Reshaping a minibinder for a Bacteroidota carbohydrate-binding protein

The surface this binder covers lies mostly along β-strands of its target, a carbohydrate-binding protein from Bacteroidota. It offers backbone groups for hydrogen bonding, nonpolar side chains to pack against, and exposed lysines and glutamates. All structures and binding effects described here are computed, not measured in a laboratory.

Target sequence: MTSGIQKALQNLNPYQKVEAETIAWSENIKAGQNKEVGSFITAKRNLAFTQIKSVEFGVEGAKKLTVRAGTTHNSKVEIEVRVDSQKGPLIATLKVPLTGGDNRWAMVSSEVLKTTGIHDVFFIFKGQAETDIAFLDYWMLTK

Starting binder, 74 residues: MRKLKILSPNEAEVELTEKEAEELTKLLRENGLEFNSSNVFLLDEDGNPITRATFFYSKDPQKLVDLIKEFLKQ

Backbone model:
Amino acid sequence: MTSGIQKALQNLNPYQKVEAETIAWSENIKAGQNKEVGSFITAKRNLAFTQIKSVEFGVEGAKKLTVRAGTTHNSKVEIEVRVDSQKGPLIATLKVPLTGGDNRWAMVSSEVLKTTGIHDVFFIFKGQAETDIAFLDYWMLTK
Amino acid sequence: MRKLKILSPNEAEVELTEKEAEELTKLLRENGLEFNSSNVFLLDEDGNPITRATFFYSKDPQKLVDLIKEFLKQ
Repeated sequence: MTSGIQKALQNLNPYQKVEAETIAWSENIKAGQNKEVGSFITAKRNLAFTQIKSVEFGVEGAKKLTVRAGTTHNSKVEIEVRVDSQKGPLIATLKVPLTGGDNRWAMVSSEVLKTTGIHDVFFIFKGQAETDIAFLDYWMLTK
Repeated sequence: MRKLKILSPNEAEVELTEKEAEELTKLLRENGLEFNSSNVFLLDEDGNPITRATFFYSKDPQKLVDLIKEFLKQ
């Protein structure tokens, strides 16, 4: 099982699937597991976030961010992706579709605004529901 | 039918092929528009792949919407 502990001595390579629980810090996030996907996270309320440290975008950066995610809510649910701080530059926005449960997923992508080098990355979950805003299984960048 | 849905003053959505969504995004960027986009990968009623592209914008909303409408006429 992949732990939620990120290695402190190496930059994270985002050009592969990164499990959602690979986190340096988080607030209002809970872990879950199911047989189909293994580990995933749930954002418990509006403005829940994860922080991933030292993500290596490289000299050319990424063109696209892809997530496997879902929600049980019919209201608008989004993931804002920012670098360097919770209020840092916005680099991607994902609209999370109604999928109906933590065992039901969709693939969602967003273009990534030009970002190069090493950055902390923040996934910030937004929604009107009181709890369990969204589920996230993994994310990845592609060039 | 590719119909542009205006979800709010700052948000519009259309179902397209993945290639069309990429081309539309490029067109909007080439016209200097500021926006974010999100693409959900779905299947239509017949099982064919489609992309639901959502555009989030605050500046020049009429120009952005008009360009999308022009793109969809093709």

The binder's third strand runs along target M107 to S110, while its second and fourth strands meet target K95 and its first helix reaches target E111. Each design makes one substitution in the binder and is compared with the working design, the best one so far.

Design 1. With N39→M, the binder's predicted hold on the target is looser. Position 39, in the third strand, makes a backbone-to-backbone hydrogen bond with target S109, and methionine keeps it. The contacts therefore do not explain the loss, and asparagine stays.

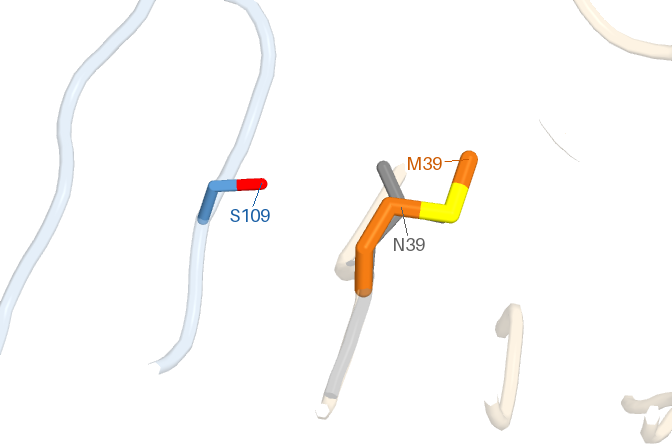
N39→M beside target S109, with the old side chain gray, the new one orange and target residues blue, as in all the close-ups. Only one of the repeated predictions is pictured each time, with dashes for its possible hydrogen bonds; a bond that most other predictions lack is treated as absent in the text.

Design 2. T54→Y renders the binder much less sticky toward the target in the prediction. Threonine, in the fourth strand, packs against target K95, whereas the tyrosine variant cannot be placed on the target with confidence. A large aromatic ring may not fit where the compact threonine sits. T54 is retained.

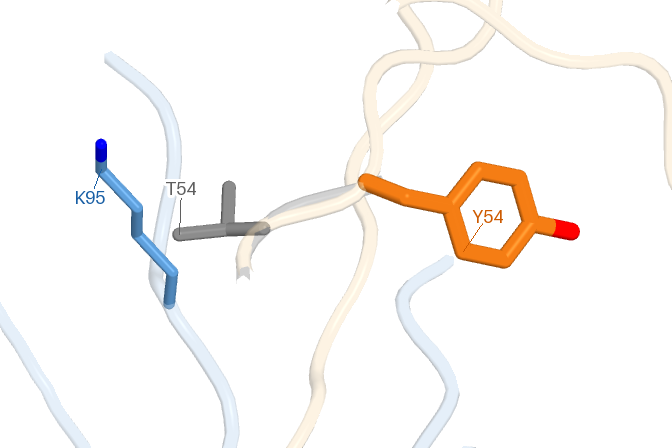
T54→Y near target K95, with the variant laid onto the earlier design's pose.

Design 3. S37→I seems, by computation, to matter little for binding. Serine, in the third strand, has a backbone hydrogen bond to target S110. Isoleucine preserves it and adds packing against target E111, but the extra contact brings no clear advantage here. The working design keeps serine.

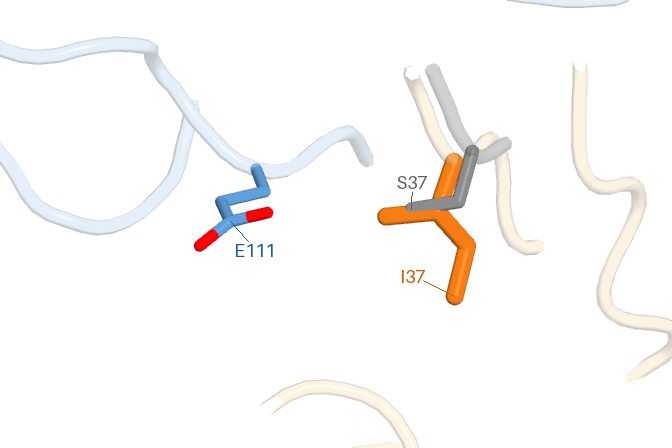
S37→I beside target E111.

Design 4. The substitution is N36→V, and the modelled grip is much looser. Asparagine, in the third strand, only grazes target L90, T93 and L113. A nonpolar residue might seem a natural partner for those leucines, yet valine yields no reliable bound structure. Its short, branched side chain may be the wrong shape for the site, and it is dropped.

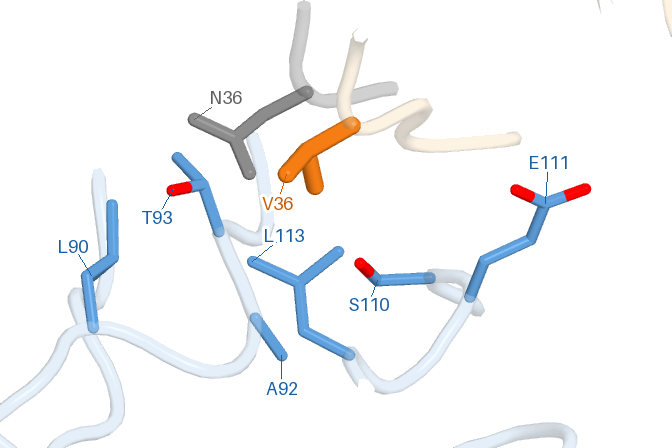
N36→V with target L90, A92, T93, S110, E111 and L113.

Design 5. S38→G is expected to make the binder far less sticky. This third-strand serine rests against target L94 and K95 and hydrogen bonds to the backbone of K95. With glycine, the binder's placement becomes uncertain. Removing the side chain probably costs that close fit, and glycine's flexibility may also unsettle the strand. S38 stays.

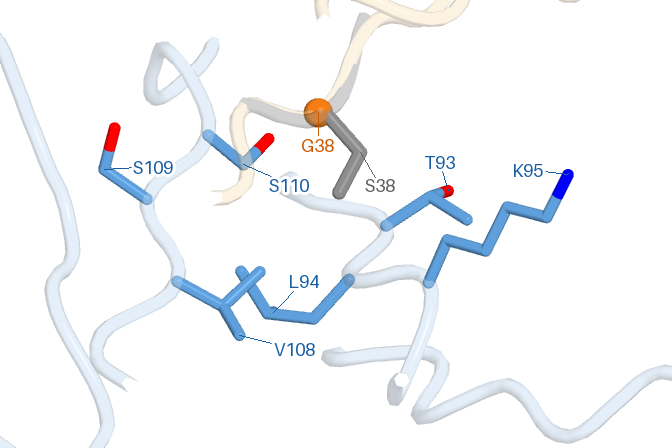
S38→G laid onto the earlier design's pose, with target T93 to K95 and V108 to S110.

Design 6. E13→V appears to hurt predicted binding badly. The glutamate, in the second strand, forms a salt bridge with target K95. Valine has no charge to pair with lysine, and no trustworthy complex emerges. This suggests that the charge pair is an important anchor, and the working design keeps it.

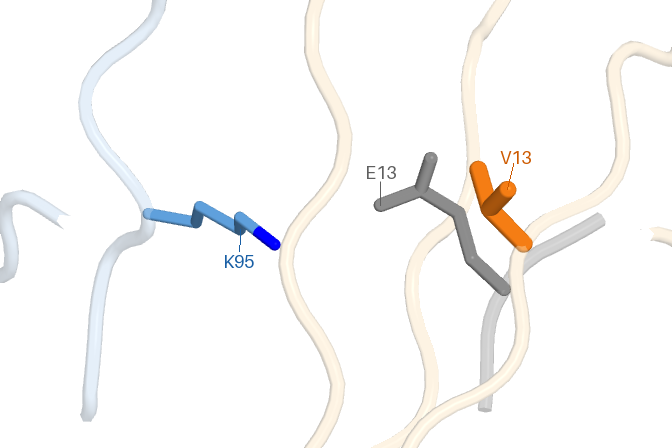
E13→V beside target K95.

Design 7. With N36→W, the computed hold is much looser. Asparagine's faint contacts with target L90, T93 and L113 give way to an uncertain binding arrangement. Tryptophan offers far more surface than valine, but its fused rings may be too bulky here. Neither substitution is carried forward.

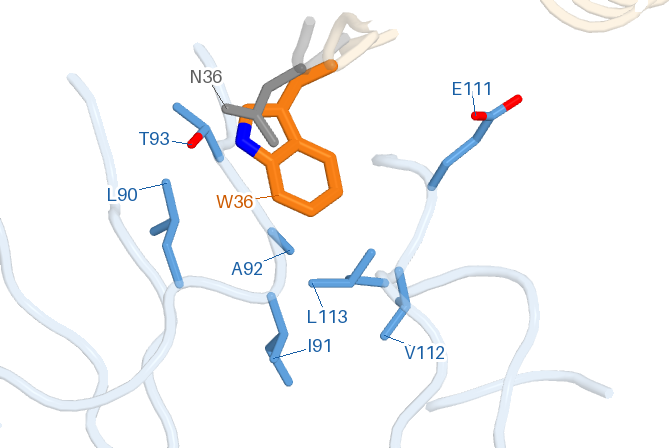
N36→W with target L90 to T93 and E111 to L113.

Design 8. F35→L leaves the binder much less sticky in the model. F35 sits in the loop before the third strand and only brushes target E111, yet the leucine variant has no dependable position on the target. So slight a contact does not explain the result. The ring may instead support the binder's own shape, and it stays.

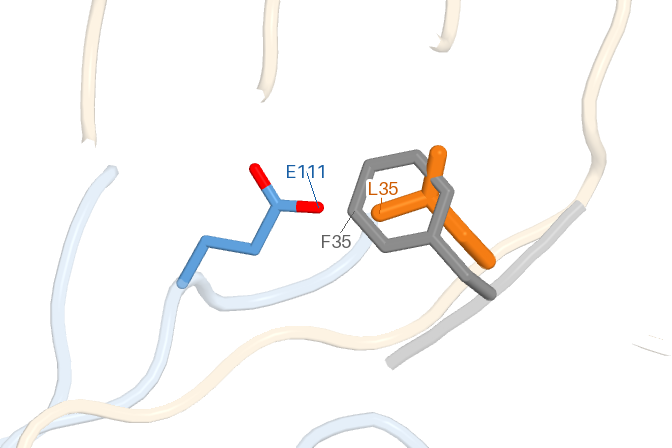
F35→L near target E111, with the variant laid onto the earlier design's pose.

Design 9. T25→S seems to help binding, according to the prediction. In the first helix, threonine and serine alike make only glancing contact with target E111. The difference appears elsewhere, as binder E18 gains a salt bridge with target K64. Losing a methyl group may let the helix settle a little differently against the target. S25 enters the working design.

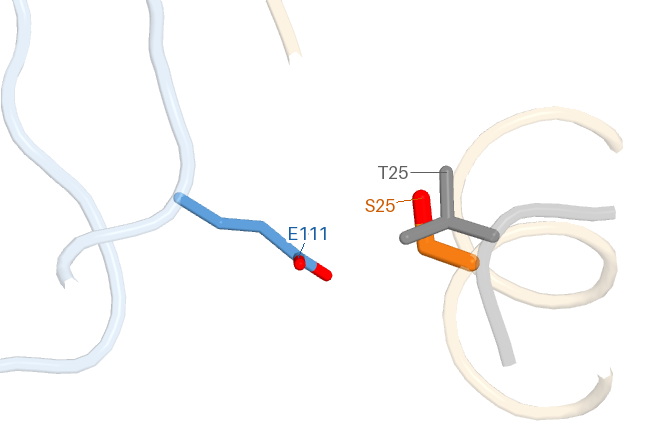
T25→S beside target E111.

Design 10. The substitution is V40→F, and the predicted grip is looser. Valine, in the third strand, packs against target P97 and V108. Phenylalanine still touches P97 but trades V108 for A106. The larger side chain apparently reaches past a spot that valine fills well, so V40 remains.

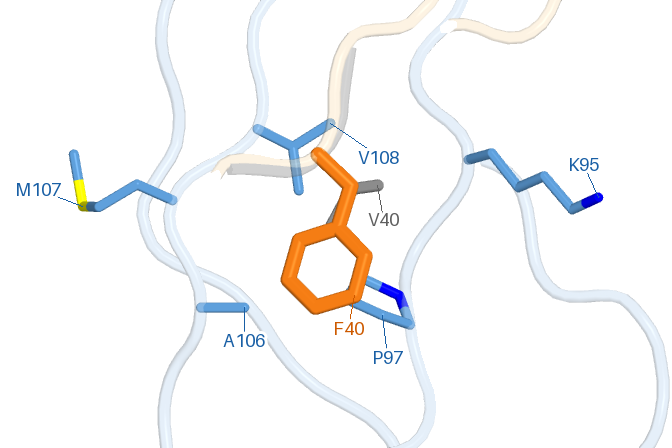
V40→F with target K95, P97, A106, M107 and V108.

Design 11. N36→F renders the binder stickier in the model. Asparagine only skims target L90, I91, A92, T93 and L113, whereas phenylalanine packs against all of them. A flat, nonpolar ring suits this largely hydrophobic patch. Valine and tryptophan, tested before S25 was adopted, fared poorly, so size and shape probably matter as much as hydrophobicity. F36 joins the working design.

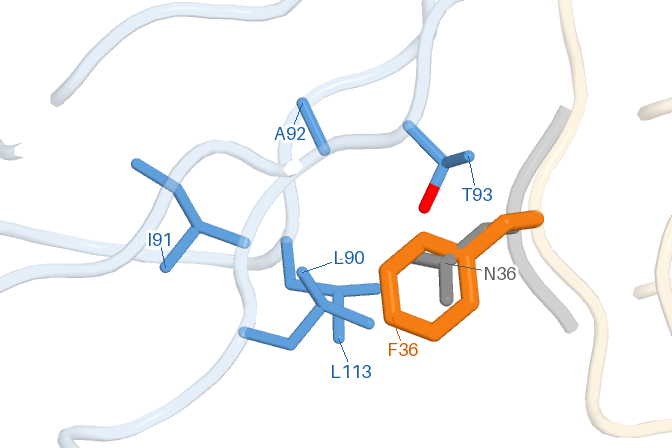
N36→F with target L90, I91, A92, T93 and L113.

Design 12. F41→D appears to make little difference to computed binding. In the working design, this third-strand phenylalanine packs against target M107 and shares a backbone-to-backbone hydrogen bond with it. Aspartate keeps both interactions despite being smaller and charged, which suggests that the ring is dispensable. With nothing gained, F41 stays.

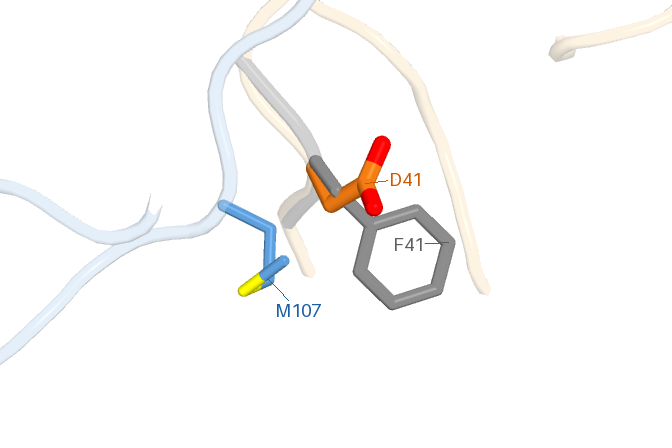
F41→D beside target M107.

Design 13. With S37→I, now alongside S25 and F36, the predicted hold is tighter. Isoleucine keeps the backbone hydrogen bond to target S110 and packs against E111, as in design 3, but this time it also bonds backbone to backbone with E111. Binder S25 gains a hydrogen bond to E111, while binder S38 stops packing against target K95. The earlier substitutions may position the strand to pair further along the target, so a once neutral substitution is worth retesting. I37 is carried forward.

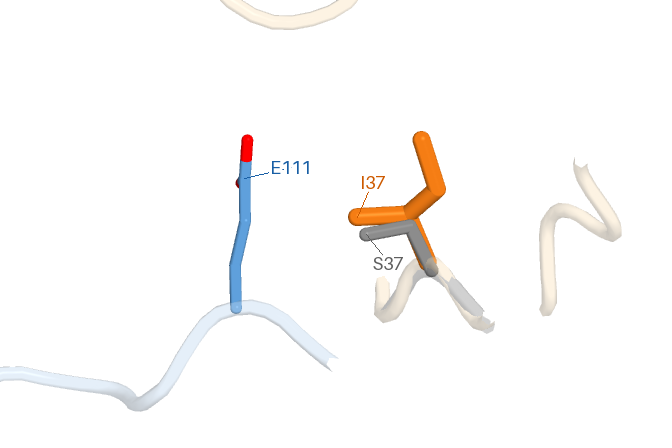
S37→I beside target E111.

Design 14. S25→N is predicted to make the binder far less sticky. Asparagine still hydrogen bonds to target E111, and binder S38 regains its packing against target K95, but the salt bridge from binder E18 to target K64 disappears. That bridge was also absent with threonine, so a side chain larger than serine may shift the helix. S25 is retained.

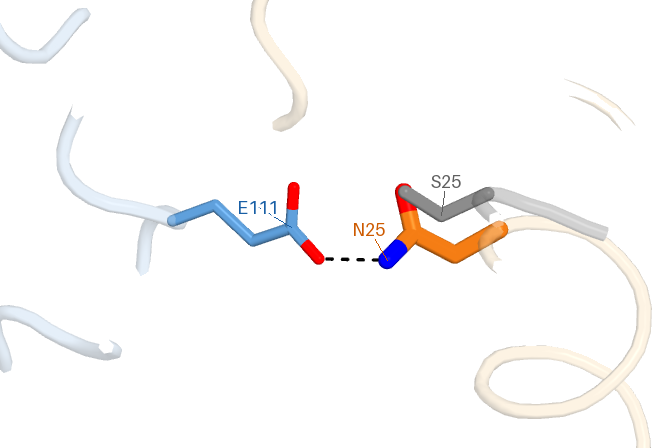
S25→N beside target E111.

Design 15. N39→D seems to hurt modelled binding severely. The backbone hydrogen bond with target S109 survives, but binder F56, in the fourth strand, loses its packing against target K95. Aspartate is nearly the same shape as asparagine, so its charge may be responsible. Since uncharged methionine also did worse, the position may favor a neutral amide for reasons the contacts do not show. N39 stays.

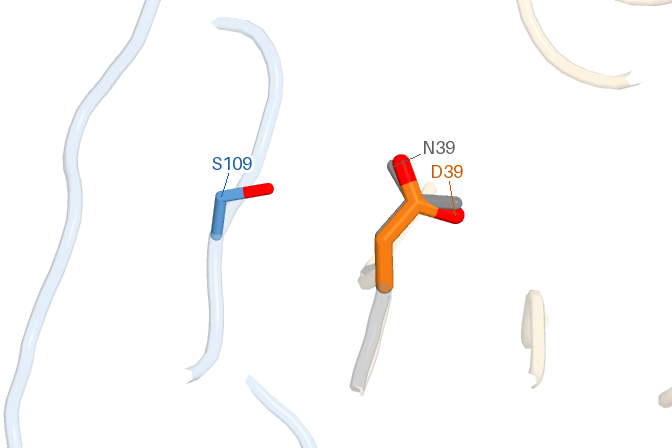
N39→D beside target S109.

Design 16. The substitution is F35→N, and the expected grip is much looser. Phenylalanine has only its marginal contact with target E111, yet the asparagine variant, like the leucine one, cannot be confidently positioned. Poor results with both a polar and an aliphatic replacement strengthen the inference that the ring supports this loop. F35 remains.

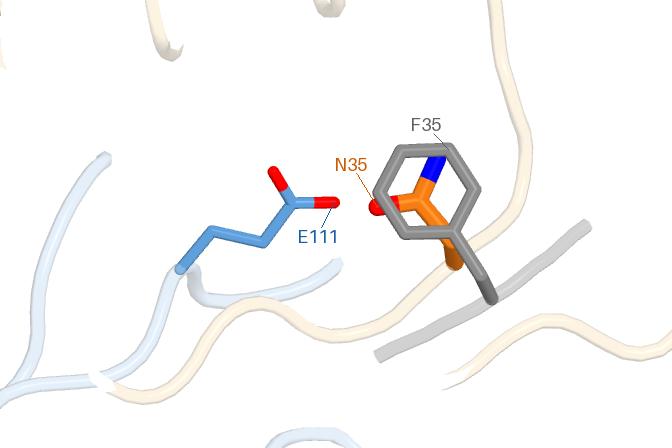
F35→N near target E111.

Design 17. S25→Q renders the binder much less sticky by computation. Glutamine keeps the hydrogen bond to target E111 and adds packing against it. At target K95, binder S38 regains its packing while binder F56 loses its own. As with threonine and asparagine, extra bulk here may disturb how the binder sits, outweighing any local gain. The working design keeps S25.

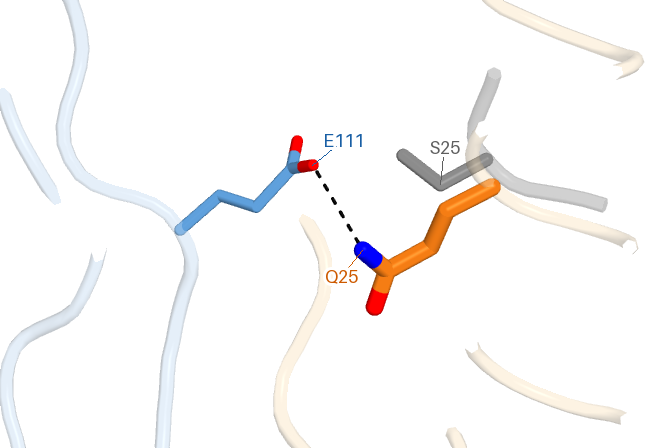
S25→Q beside target E111.

Design 18. F41→E seems not to matter much for predicted binding. Like phenylalanine and aspartate, glutamate packs against target M107 and maintains the backbone hydrogen bond with it. The position appears to contribute mainly through its backbone, and the substitution is not adopted.

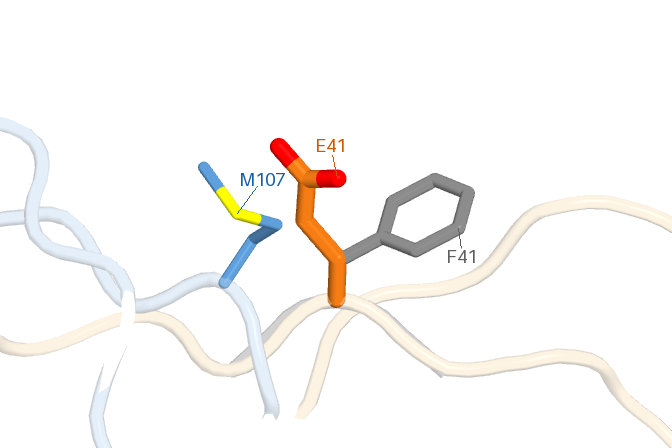
F41→E beside target M107.

Design 19. With I37→Y, the modelled hold is much looser. Tyrosine keeps the backbone hydrogen bond to target S110 and still packs against E111, but the backbone bond with E111 is lost. Binder S38 again packs against target K95. The bulky ring probably disrupts the strand pairing that branched isoleucine allows, and I37 stays.

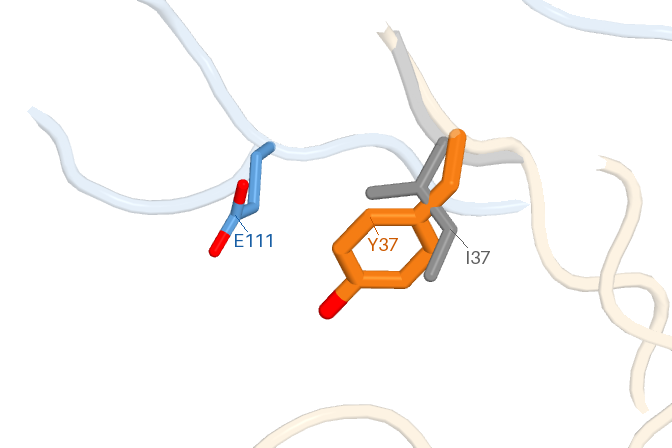
I37→Y beside target E111.

The best design overall is design 13, which carries T25→S, N36→F and S37→I. It is predicted to bind far better than the starting binder, and its interface is modelled with confidence.

Final binder: MRKLKILSPNEAEVELTEKEAEELSKLLRENGLEFFISNVFLLDEDGNPITRATFFYSKDPQKLVDLIKEFLKQ

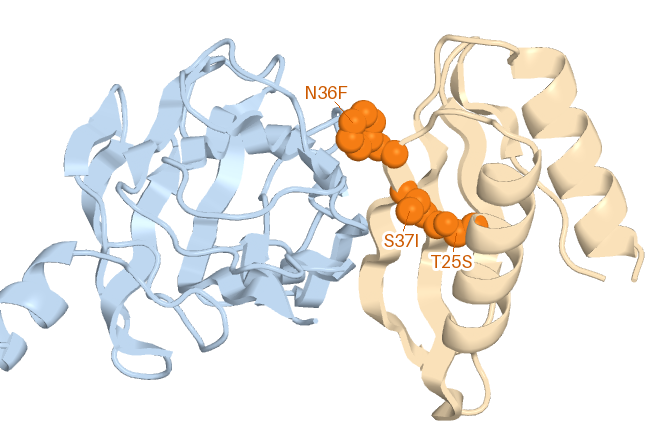
The final complex, with the target pale blue, the binder pale orange and the side chains that differ from the start as orange spheres.

The predictions favor a binder whose third strand pairs with the target's backbone, with positions 37, 39 and 41 bonding to target E111, S110, S109 and M107. Along that strand, they favor phenylalanine at 36 for the patch formed by target L90 to T93 and L113, and isoleucine at 37 against target E111, at least when S25 and F36 are present. Serine suits 38, beside target L94 and K95, asparagine suits 39, and compact valine suits 40, against target P97 and V108. Position 41 tolerates aromatic and acidic side chains alike.

Around the strand, the favored design matches the target's charges. Binder E11 and E13 pair with target K95, E11 also with K76, E18 with K64, and R29 with E111, though only E13 was tested by substitution. Binder T54 and F56 pack against target K95, and a small serine at 25 hydrogen bonds to target E111.

The predictions argue against side chains larger than serine at 25, aromatic bulk at 37, 40 or 54, valine or tryptophan at 36, glycine at 38, and methionine or aspartate at 39. They also disfavor giving up the charge of E13 or the ring of F35, even though that ring scarcely meets the target.